Nanobody mutations against an Lrp/AsnC family regulator

The target is an Lrp/AsnC family transcriptional regulator from Phocaeicola paurosaccharolyticus, possibly a single domain of it. Its site consists of a helical face, a short loop and an exposed strand edge.

Target sequence: MYTAIVDADRIDRGFTVYCNIGFKQINRSLTDEFREQANSWDEVTECYNVSGDFDFIMKVSVQGMKEYQEFILHKVGALEYVSRIQSIFVMETLKQSYGVRL

Starting nanobody, the first reference: QVQLVESGGGLVQAGGSLRLSCTASGYVDSFAREAWYRQAPGKERELVAAILLDGTIRYADSVKGRFTISRDNTKNTVSLQMDSLKPEDTAVYYCNAIEVPNGNAEWYVFWGQGTQVTVSS

Predicted structure:
């Protein structure tokens, strides 16, 4: 009984930011290093190498703006190959789906 | 374009002092974080000291009580006063700054080229 209540009490309390990352100069070695870094950060739930104006996009989930700033300033901003960081703050999740195609 | 230029490195005997300075050239609205990092040969680069826009300061445990970070916004300069230097403080010291123009979504990360500090016994 009580276990079901805890599972049903899931609350999207995460402060979600999509973070575009630009390198000074991208190459395979730095991409491999960044992959390891992103995998080590509990704040990062998704990370993609993308086309366009930025090199990567990360989905960051933290408790709030202060925790996000701590993450960016002390972890991402500490990487010598990162030159630009663009934050796209999620105001409301309108749909979220994780499925395996059938 | 912002450039960070370090100065003040050099050779000093153990127990001595050095003052490192990092000056930002170009237009800068404000830095959200300014920091000093160091890297000894064969070691990972490590944070030495950081100062945030709100004045919050952090030090690595290995330098606490010996090093003092300070900022002069009128000169766009961040300094690291290093006292009671030890041979293990020998490293290349790097200035790091993160700019957040007008409280926006895009942040810029800058690094200096580094300045050598050598502490002899």
């Amino acid at each position: 009984m009580y276990t079901a209540i805890v599972d049903a009490d899931r609350i999207d309390r995460g402060f979600t930011v999509y973070c575009n990352i630009g390198f000074k100069q991208i190459n395979r070695s730095l991409t491999d290093e960044f992959r390891e870094q992103a995998n080590s950060w509990d704040e990062v739930t998704e990370c993609y190498n993308v086309s366009g104006d930025f090199d990567f996009i990360m989905k960051v989930s933290v408790q709030g703006m202060k925790e996000y700033q701590e993450f960016i300033l002390h972890k991402v901003g500490a990487l010598e190959y990162v030159s630009r960081i663009q934050s796209i703050f999620v105001m409301e999740t309108l749909k979220q789906s994780y499925g395996v195609r059938l | 374009q912002v450039q960070l230029v370090e100065s003040g490195g050099g050779l000093v005997q153990a127990g001595g002092s050095l003052r490192l300075s990092c000056t930002a050239s170009g237009y800068v609205d404000s830095f959200a974080r300014e920091a000093w990092y160091r890297q000894a040969p064969g070691k990972e680069r490590e944070l030495v000291a950081a100062i945030l826009l709100d004045g919050t300061i952090r030090y690595a445990d290995s330098v606490k009580g010996r090093f003092t970070i300070s900022r002069d916004n009128t000169k766009n300069t961040v300094s690291l006063q290093m006292d009671s230097l030890k041979p293990e403080d020998t490293a290349v010291y790097y200035c790091n700054a993160i700019e957040v123009p007008n409280g926006n979504a895009e942040w810029y990360v800058f690094w200096g080229q580094g300045t050598q500090v050598t502490v002899s016994s």

All structures and changes in binding here are computed, not measured. Numbering is sequential along each chain and follows no antibody scheme.

Initially, the binder's CDR3 pairs its backbone with target Ser83, Ile85 and Ser87. CDR1 and CDR2 meet the target helix at Glu70, Leu73 and His74, while the framework reaches target Ala78 and Glu80.

1. The mutation p.Trp107Tyr changes a CDR3 residue that lies against target Gln69, Ile72, Leu73 and Ile85. Adding it to the binder should make predicted binding much tighter, and this mutant becomes the reference. Tyrosine gives up target Gln69 but keeps the hydrophobic contacts and the backbone bond to Ile85. A smaller aromatic ring probably fits better between helix and strand.

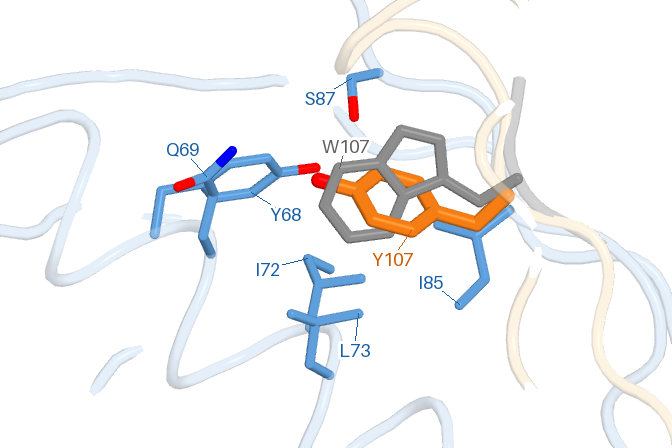
Binder p.Trp107Tyr, old side chain gray and new orange, with target Ile72, Leu73 and Ile85 in blue. Dashes in these pictures mark polar contacts in a single prediction; the text goes by what most predictions agree on, which may be fewer bonds.

2. This mutant combines p.Arg58Tyr, p.Asn96Ser and p.Tyr107Leu. Binder Arg58, in CDR2, forms a salt bridge with target Glu70 and a hydrogen bond to His74; CDR3's Asn96 grazes target Gly77. In this binder, the set reduces predicted binding. The pose moves, Tyr58 keeps only packing against target His74, and Leu107 merely brushes the strand. Losing either the charge or the ring could be responsible.

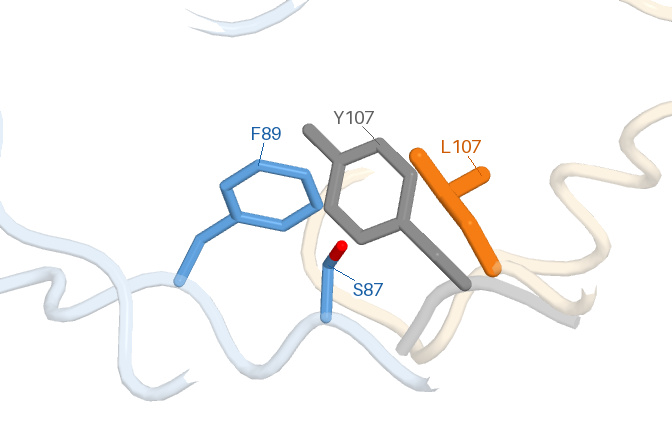
Binder p.Tyr107Leu near target Ser87 and Phe89, with the reference overlaid on the mutant's pose.

3. In CDR3, p.Ile98Val shortens a side chain resting on target Leu73 and Gly77. Mutant vs. the reference: predicted weaker. Valine reaches only Leu73, suggesting that isoleucine's extra carbon fills the space over the target's glycine.

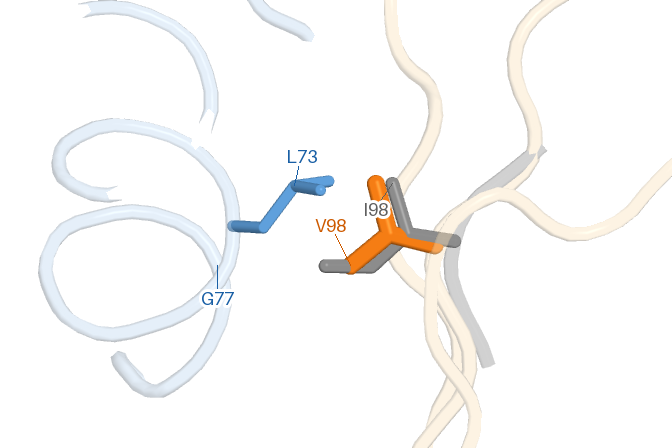
Binder p.Ile98Val beside target Leu73 and Gly77.

4. Next, p.Glu106Gln neutralizes a CDR3 residue that touches and hydrogen-bonds to target Gln86. With it, the modelled complex seems about as tightly bound, and the reference stands. Glutamine makes the same contacts, so the charge appears dispensable.

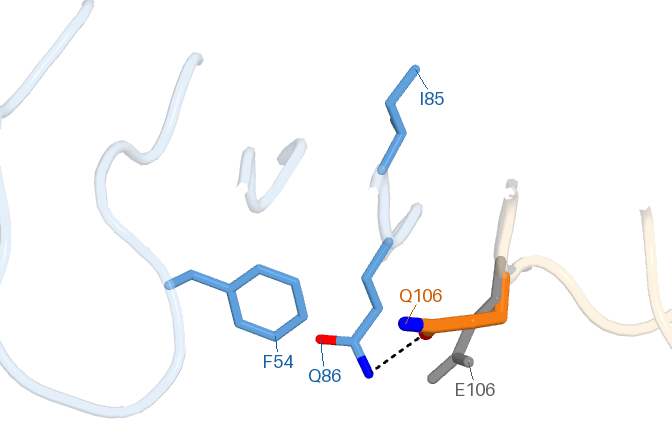
Binder p.Glu106Gln with target Phe54, Ile85 and Gln86.

5. Here p.Arg33Asn joins p.Asn104Ala and p.Tyr108Phe. CDR1's Arg33 lies across target Leu73 and His74, hydrogen-bonding to both. In CDR3, Asn104 skims target Met65 and Phe89, and Tyr108 leans on target Arg84. Adding these mutations should make predicted binding much weaker. No reliable pose emerges to explain this, though asparagine may be too short to reach the helix.

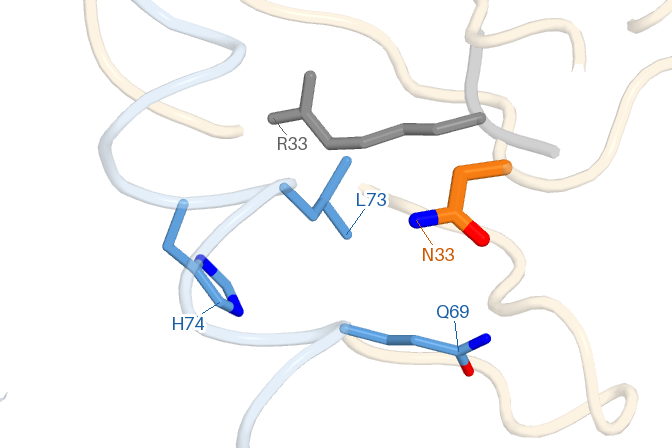
Binder p.Arg33Asn with target Gln69, Leu73 and His74.

6. The set p.Arg58Ser, p.Ala105Thr and p.Tyr107Leu alters the partner of target Glu70, a CDR3 residue backbone-paired with target Ser87, and the ring against target Ile72 and Leu73. In this binder, it reduces computed binding. Ser58 makes no lasting contact, Thr105 loses the pairing, and Leu107 retains only its backbone bond. Any of these losses could contribute.

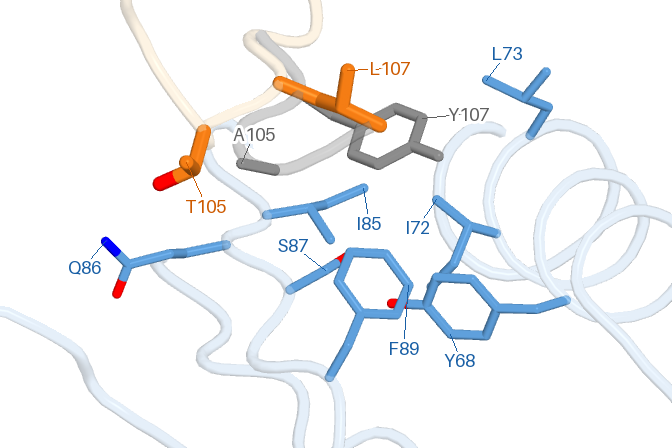
Binder p.Tyr107Leu and p.Ala105Thr with target Ile72, Leu73, Ile85 and Ser87.

7. Alone, p.Ala105Met enlarges the residue paired with target Ser87. Mutant vs. the reference: about equivalent in prediction, so alanine stays. The backbone bond persists and methionine adds no contact, suggesting that this position works mainly through its main chain.

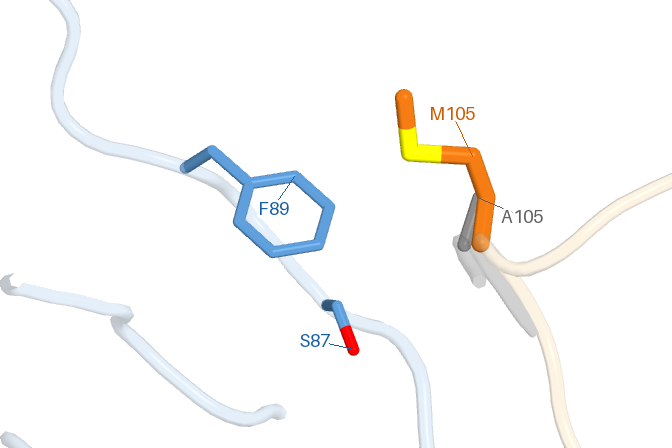
Binder p.Ala105Met near target Ser87 and Phe89.

8. In CDR1, p.Ala32Tyr puts a ring where alanine just brushes target Leu73. With it, the modelled complex seems more loosely bound. Tyrosine does settle against Leu73, but binder Val109 loses target Val82. Bulk here may disturb the seating of CDR3.

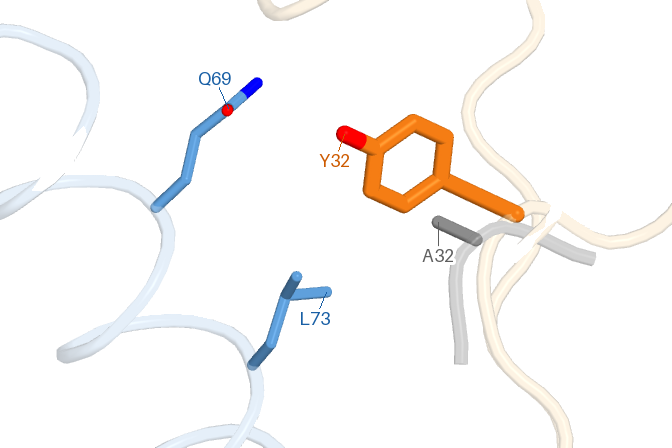
Binder p.Ala32Tyr beside target Gln69 and Leu73.

9. Together, p.Asn96Arg, p.Ala105Ile and p.Tyr108Glu change CDR3 residues that meet target Gly77, Ser87 and Arg84, respectively. Adding them is expected to make binding much weaker. The binder cannot be placed with confidence, so contacts offer no explanation. Crowding by arginine near target Gly77 is one possibility.

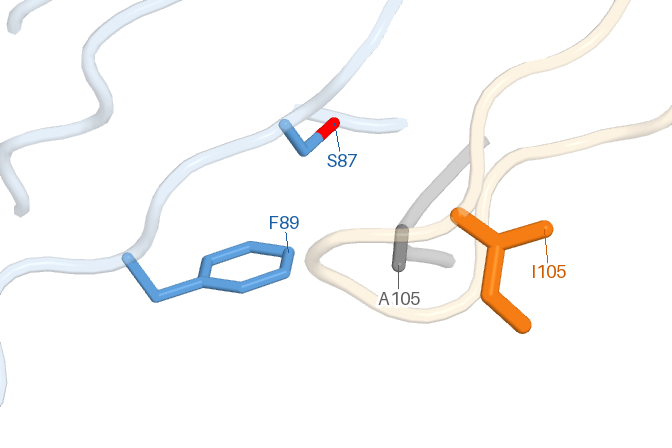
Binder p.Ala105Ile, overlaid on the reference pose, near target Ser87 and Phe89.

10. This mutant carries p.Arg33Leu, p.Leu52Met and p.Arg58Phe, replacing both helix-binding arginines and a CDR2 leucine that grazes target Leu73 and His74. In this binder, they sharply reduce predicted binding. Met52 meets target Glu70 and Phe58 meets target His74, but the arginines' polar bonds vanish, the pose moves and binder Ile98 disengages. Hydrophobic contact seems a poor substitute for those bonds.

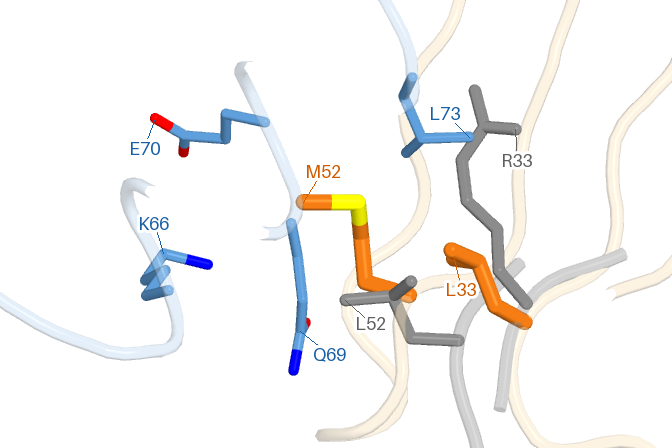
Binder p.Arg33Leu and p.Leu52Met near target Glu70 and Leu73, with the reference overlaid on the mutant's pose.

11. Next come p.Arg33Val, p.Tyr107Trp and p.Val109Asn. Binder Arg33 and Tyr107 share target Leu73, while CDR3's Val109 covers target Gly77, Val82 and Ser83. Mutant vs. the reference: predicted much weaker. Val33 leaves the helix, and the strand pairing slips two residues, joining Trp107 to target Ser87 and Asn109 to target Ile85. The original side chains probably help set this register.

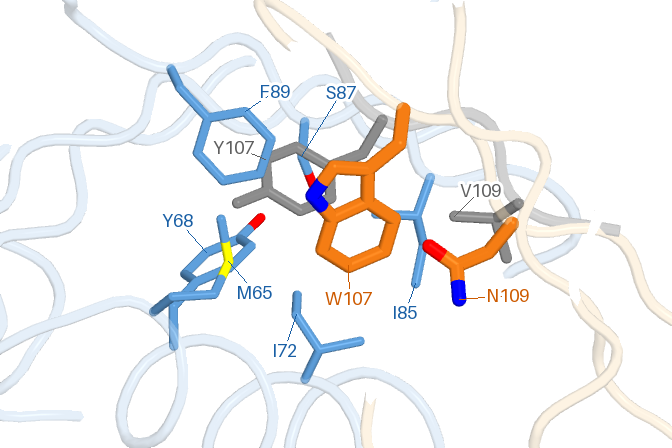
Binder p.Tyr107Trp and p.Val109Asn near target Ile85, Ser87 and Phe89, with the reference overlaid on the mutant's pose.

12. Here p.Arg33Lys accompanies p.Thr56Gly and p.Asn104Gly. Binder Arg33 holds target Leu73 and His74, CDR2's Thr56 has no stable partner, and Asn104 only skims the target. With these, the modelled complex seems more tightly bound, and all three enter the reference. Lysine drops the hydrogen bond to target His74 but keeps the packing and the bond to Leu73's backbone. Neither glycine makes steady contact, while framework Trp111 gains a bond to the backbone of target Leu79. A subtle reseating is plausible, but no single mutation can be credited.

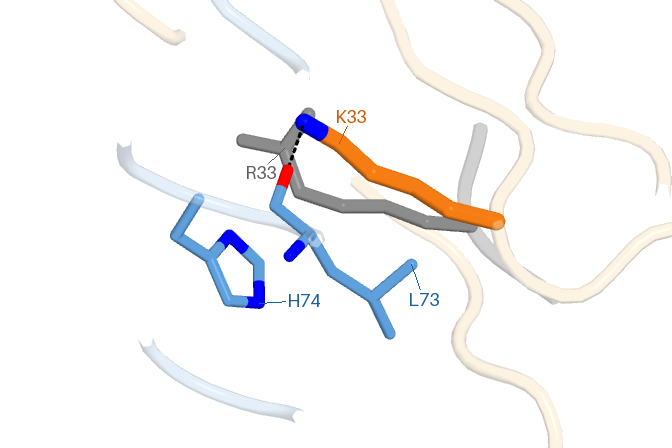
Binder p.Arg33Lys beside target Leu73 and His74.

13. The mutations p.Leu52Ile, p.Arg58Tyr and p.Ile98Leu affect two neighbours of target His74 and the residue over target Leu73 and Gly77. Adding them should make predicted binding weaker. Ile52 gains packing and Leu98 preserves it, but Tyr58 disengages and binder Lys33 loses target His74. The missing salt bridge to target Glu70 is a likely contributor.

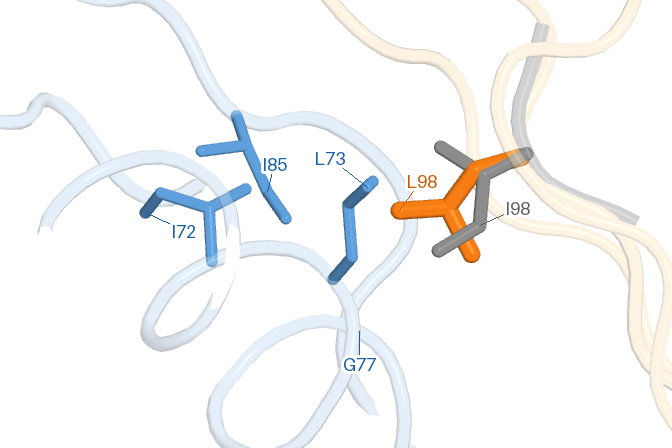
Binder p.Ile98Leu with target Ile72, Leu73, Gly77 and Ile85.

14. This mutant combines p.Arg58Lys, opposite target Glu70 and His74, with p.Asn96Gln and p.Ile98Leu, both beside target Gly77. In this binder, they greatly reduce computed binding. Lys58 keeps the salt bridge without the His74 hydrogen bond. Gln96 bonds to the backbone of target Gly77, Leu98 loses that glycine, and binder Trp111 loses its hydrogen bond. Preserving charge seems insufficient when the surrounding fit changes.

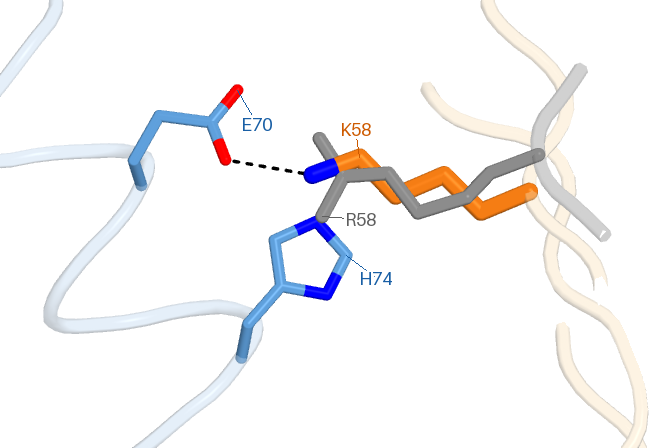
Binder p.Arg58Lys with target Glu70 and His74.

15. The set p.Arg58Thr, p.Asn96Thr and p.Tyr107Trp changes residues at target Glu70, Gly77 and Ile72, respectively. Mutant vs. the reference: predicted much weaker. Neither threonine holds the target, though tryptophan retains tyrosine's contacts. The lost salt bridge and the larger ring may both carry a cost.

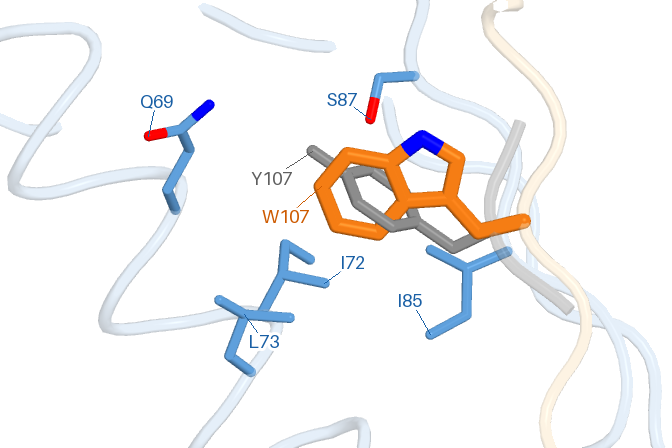
Binder p.Tyr107Trp among target Gln69, Ile72, Leu73 and Ile85.

16. Next, p.Arg58Leu, p.Tyr107Gln and p.Tyr108Phe replace partners of target Glu70, Ile72 and Arg84, respectively. With them, the modelled complex seems far more loosely bound. Phe108 still leans on target Arg84, but Leu58 only grazes the helix, Gln107 holds only target Ile85, and binder Lys33 loses its hydrogen bond. A poorer grip on the helix is the likely cause.

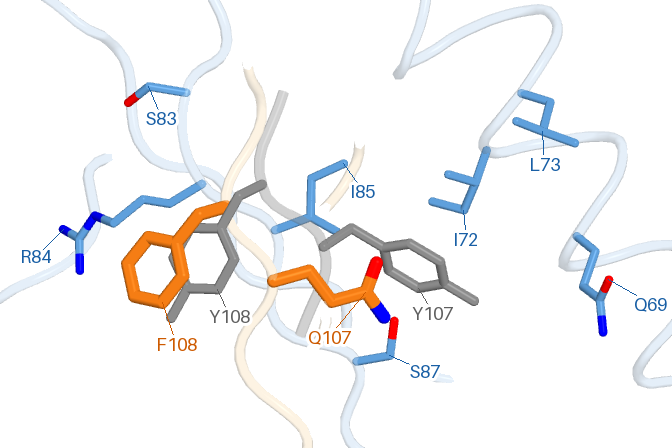
Binder p.Tyr107Gln and p.Tyr108Phe with target Ile72, Leu73, Arg84 and Ile85.

17. Three reversions follow: p.Lys33Arg and p.Tyr107Trp, both at target Leu73, and p.Gly104Asn, at a position without steady contact. Adding them is expected to make binding much weaker. No dependable pose is available to interpret, but the direction agrees with the preference for tyrosine in mutant 1.

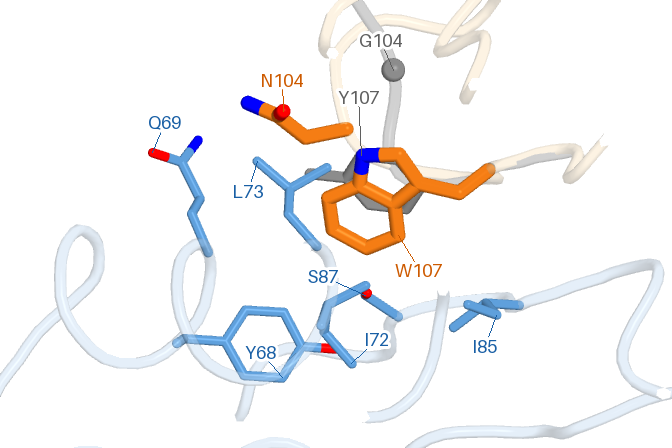
Binder p.Tyr107Trp and p.Gly104Asn with target Ile72, Leu73, Ile85 and Ser87.

18. This mutant carries p.Ala32Phe, p.Arg58Ser and p.Glu106His. Binder Ala32 now rests on target Leu73, Arg58 pairs with target Glu70, and Glu106 bonds to target Arg84 and Gln86. In this binder, the set sharply reduces predicted binding. The pose is too uncertain to show why, though added bulk and the removal of two salt bridges are candidates.

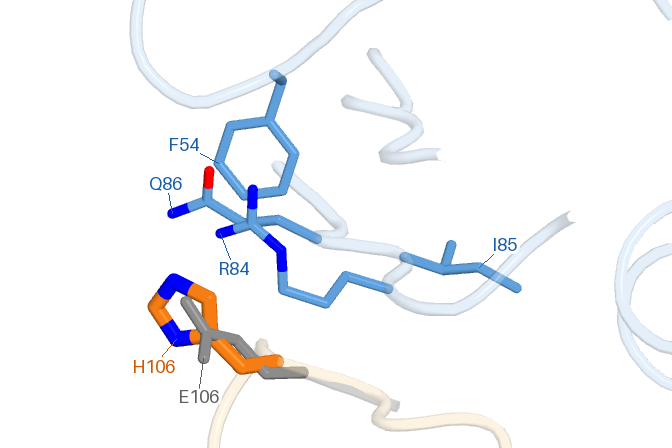
Binder p.Glu106His near target Phe54, Arg84 and Gln86.

19. Here p.Leu53Arg in CDR2 joins p.Val100Ala and p.Tyr108Arg in CDR3. Of the old residues, only Tyr108 has a steady partner, target Arg84. Mutant vs. the reference: predicted stronger, and all three are kept. Arg53 and Ala100 make no lasting contact, and Arg108 just brushes target Ser83. The backbone of binder Gly104 gains a bond to target Ser87, while hydrogen bonds to target His74 and Gln86 disappear. These contacts do not clearly explain the gain.

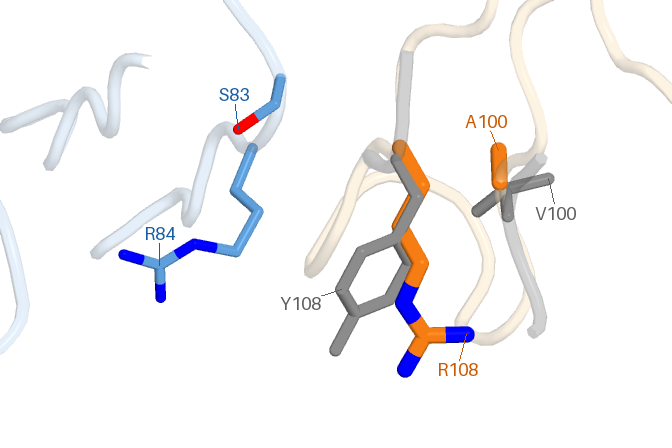
Binder p.Tyr108Arg and p.Val100Ala near target Ser83 and Arg84.

Mutant 19 is the best design overall, with a confidently modelled interface and much stronger predicted binding than the start. It carries p.Arg33Lys, p.Leu53Arg, p.Thr56Gly, p.Val100Ala, p.Asn104Gly, p.Trp107Tyr and p.Tyr108Arg.

Final sequence: QVQLVESGGGLVQAGGSLRLSCTASGYVDSFAKEAWYRQAPGKERELVAAILRDGGIRYADSVKGRFTISRDNTKNTVSLQMDSLKPEDTAVYYCNAIEAPNGGAEYRVFWGQGTQVTVSS

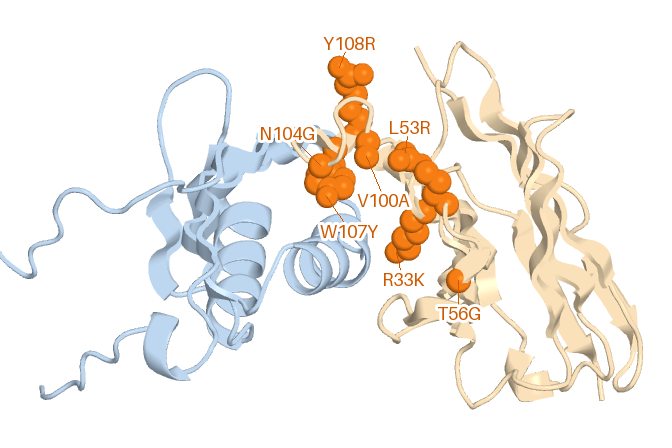
The final complex, target pale blue and binder pale orange, with side chains that differ from the start as orange spheres.

The predictions favor a CDR3 whose positions 105, 107 and 109 pair by backbone with target Ser87, Ile85 and Ser83. Tyrosine at 107 is the clearest side-chain preference, with isoleucine at 98 and valine at 109 covering target Gly77. Along the helix, they favor long, positive side chains: Lys33 reaching the backbone of target Leu73, and Arg58 pairing with target Glu70. Every mutant replacing Arg58 fares worse, although none changes it alone. Framework Tyr37, Arg45 and Trp111, never varied, hold target Ala78 through Glu80.

Binder position 105 tolerates methionine, and 106 tolerates glutamine. The predictions argue against a large ring at 32, a shorter side chain at 98 and tryptophan at 107. Less directly, the combined mutants argue against uncharged residues at 33 or 58 and non-aromatic ones at 107.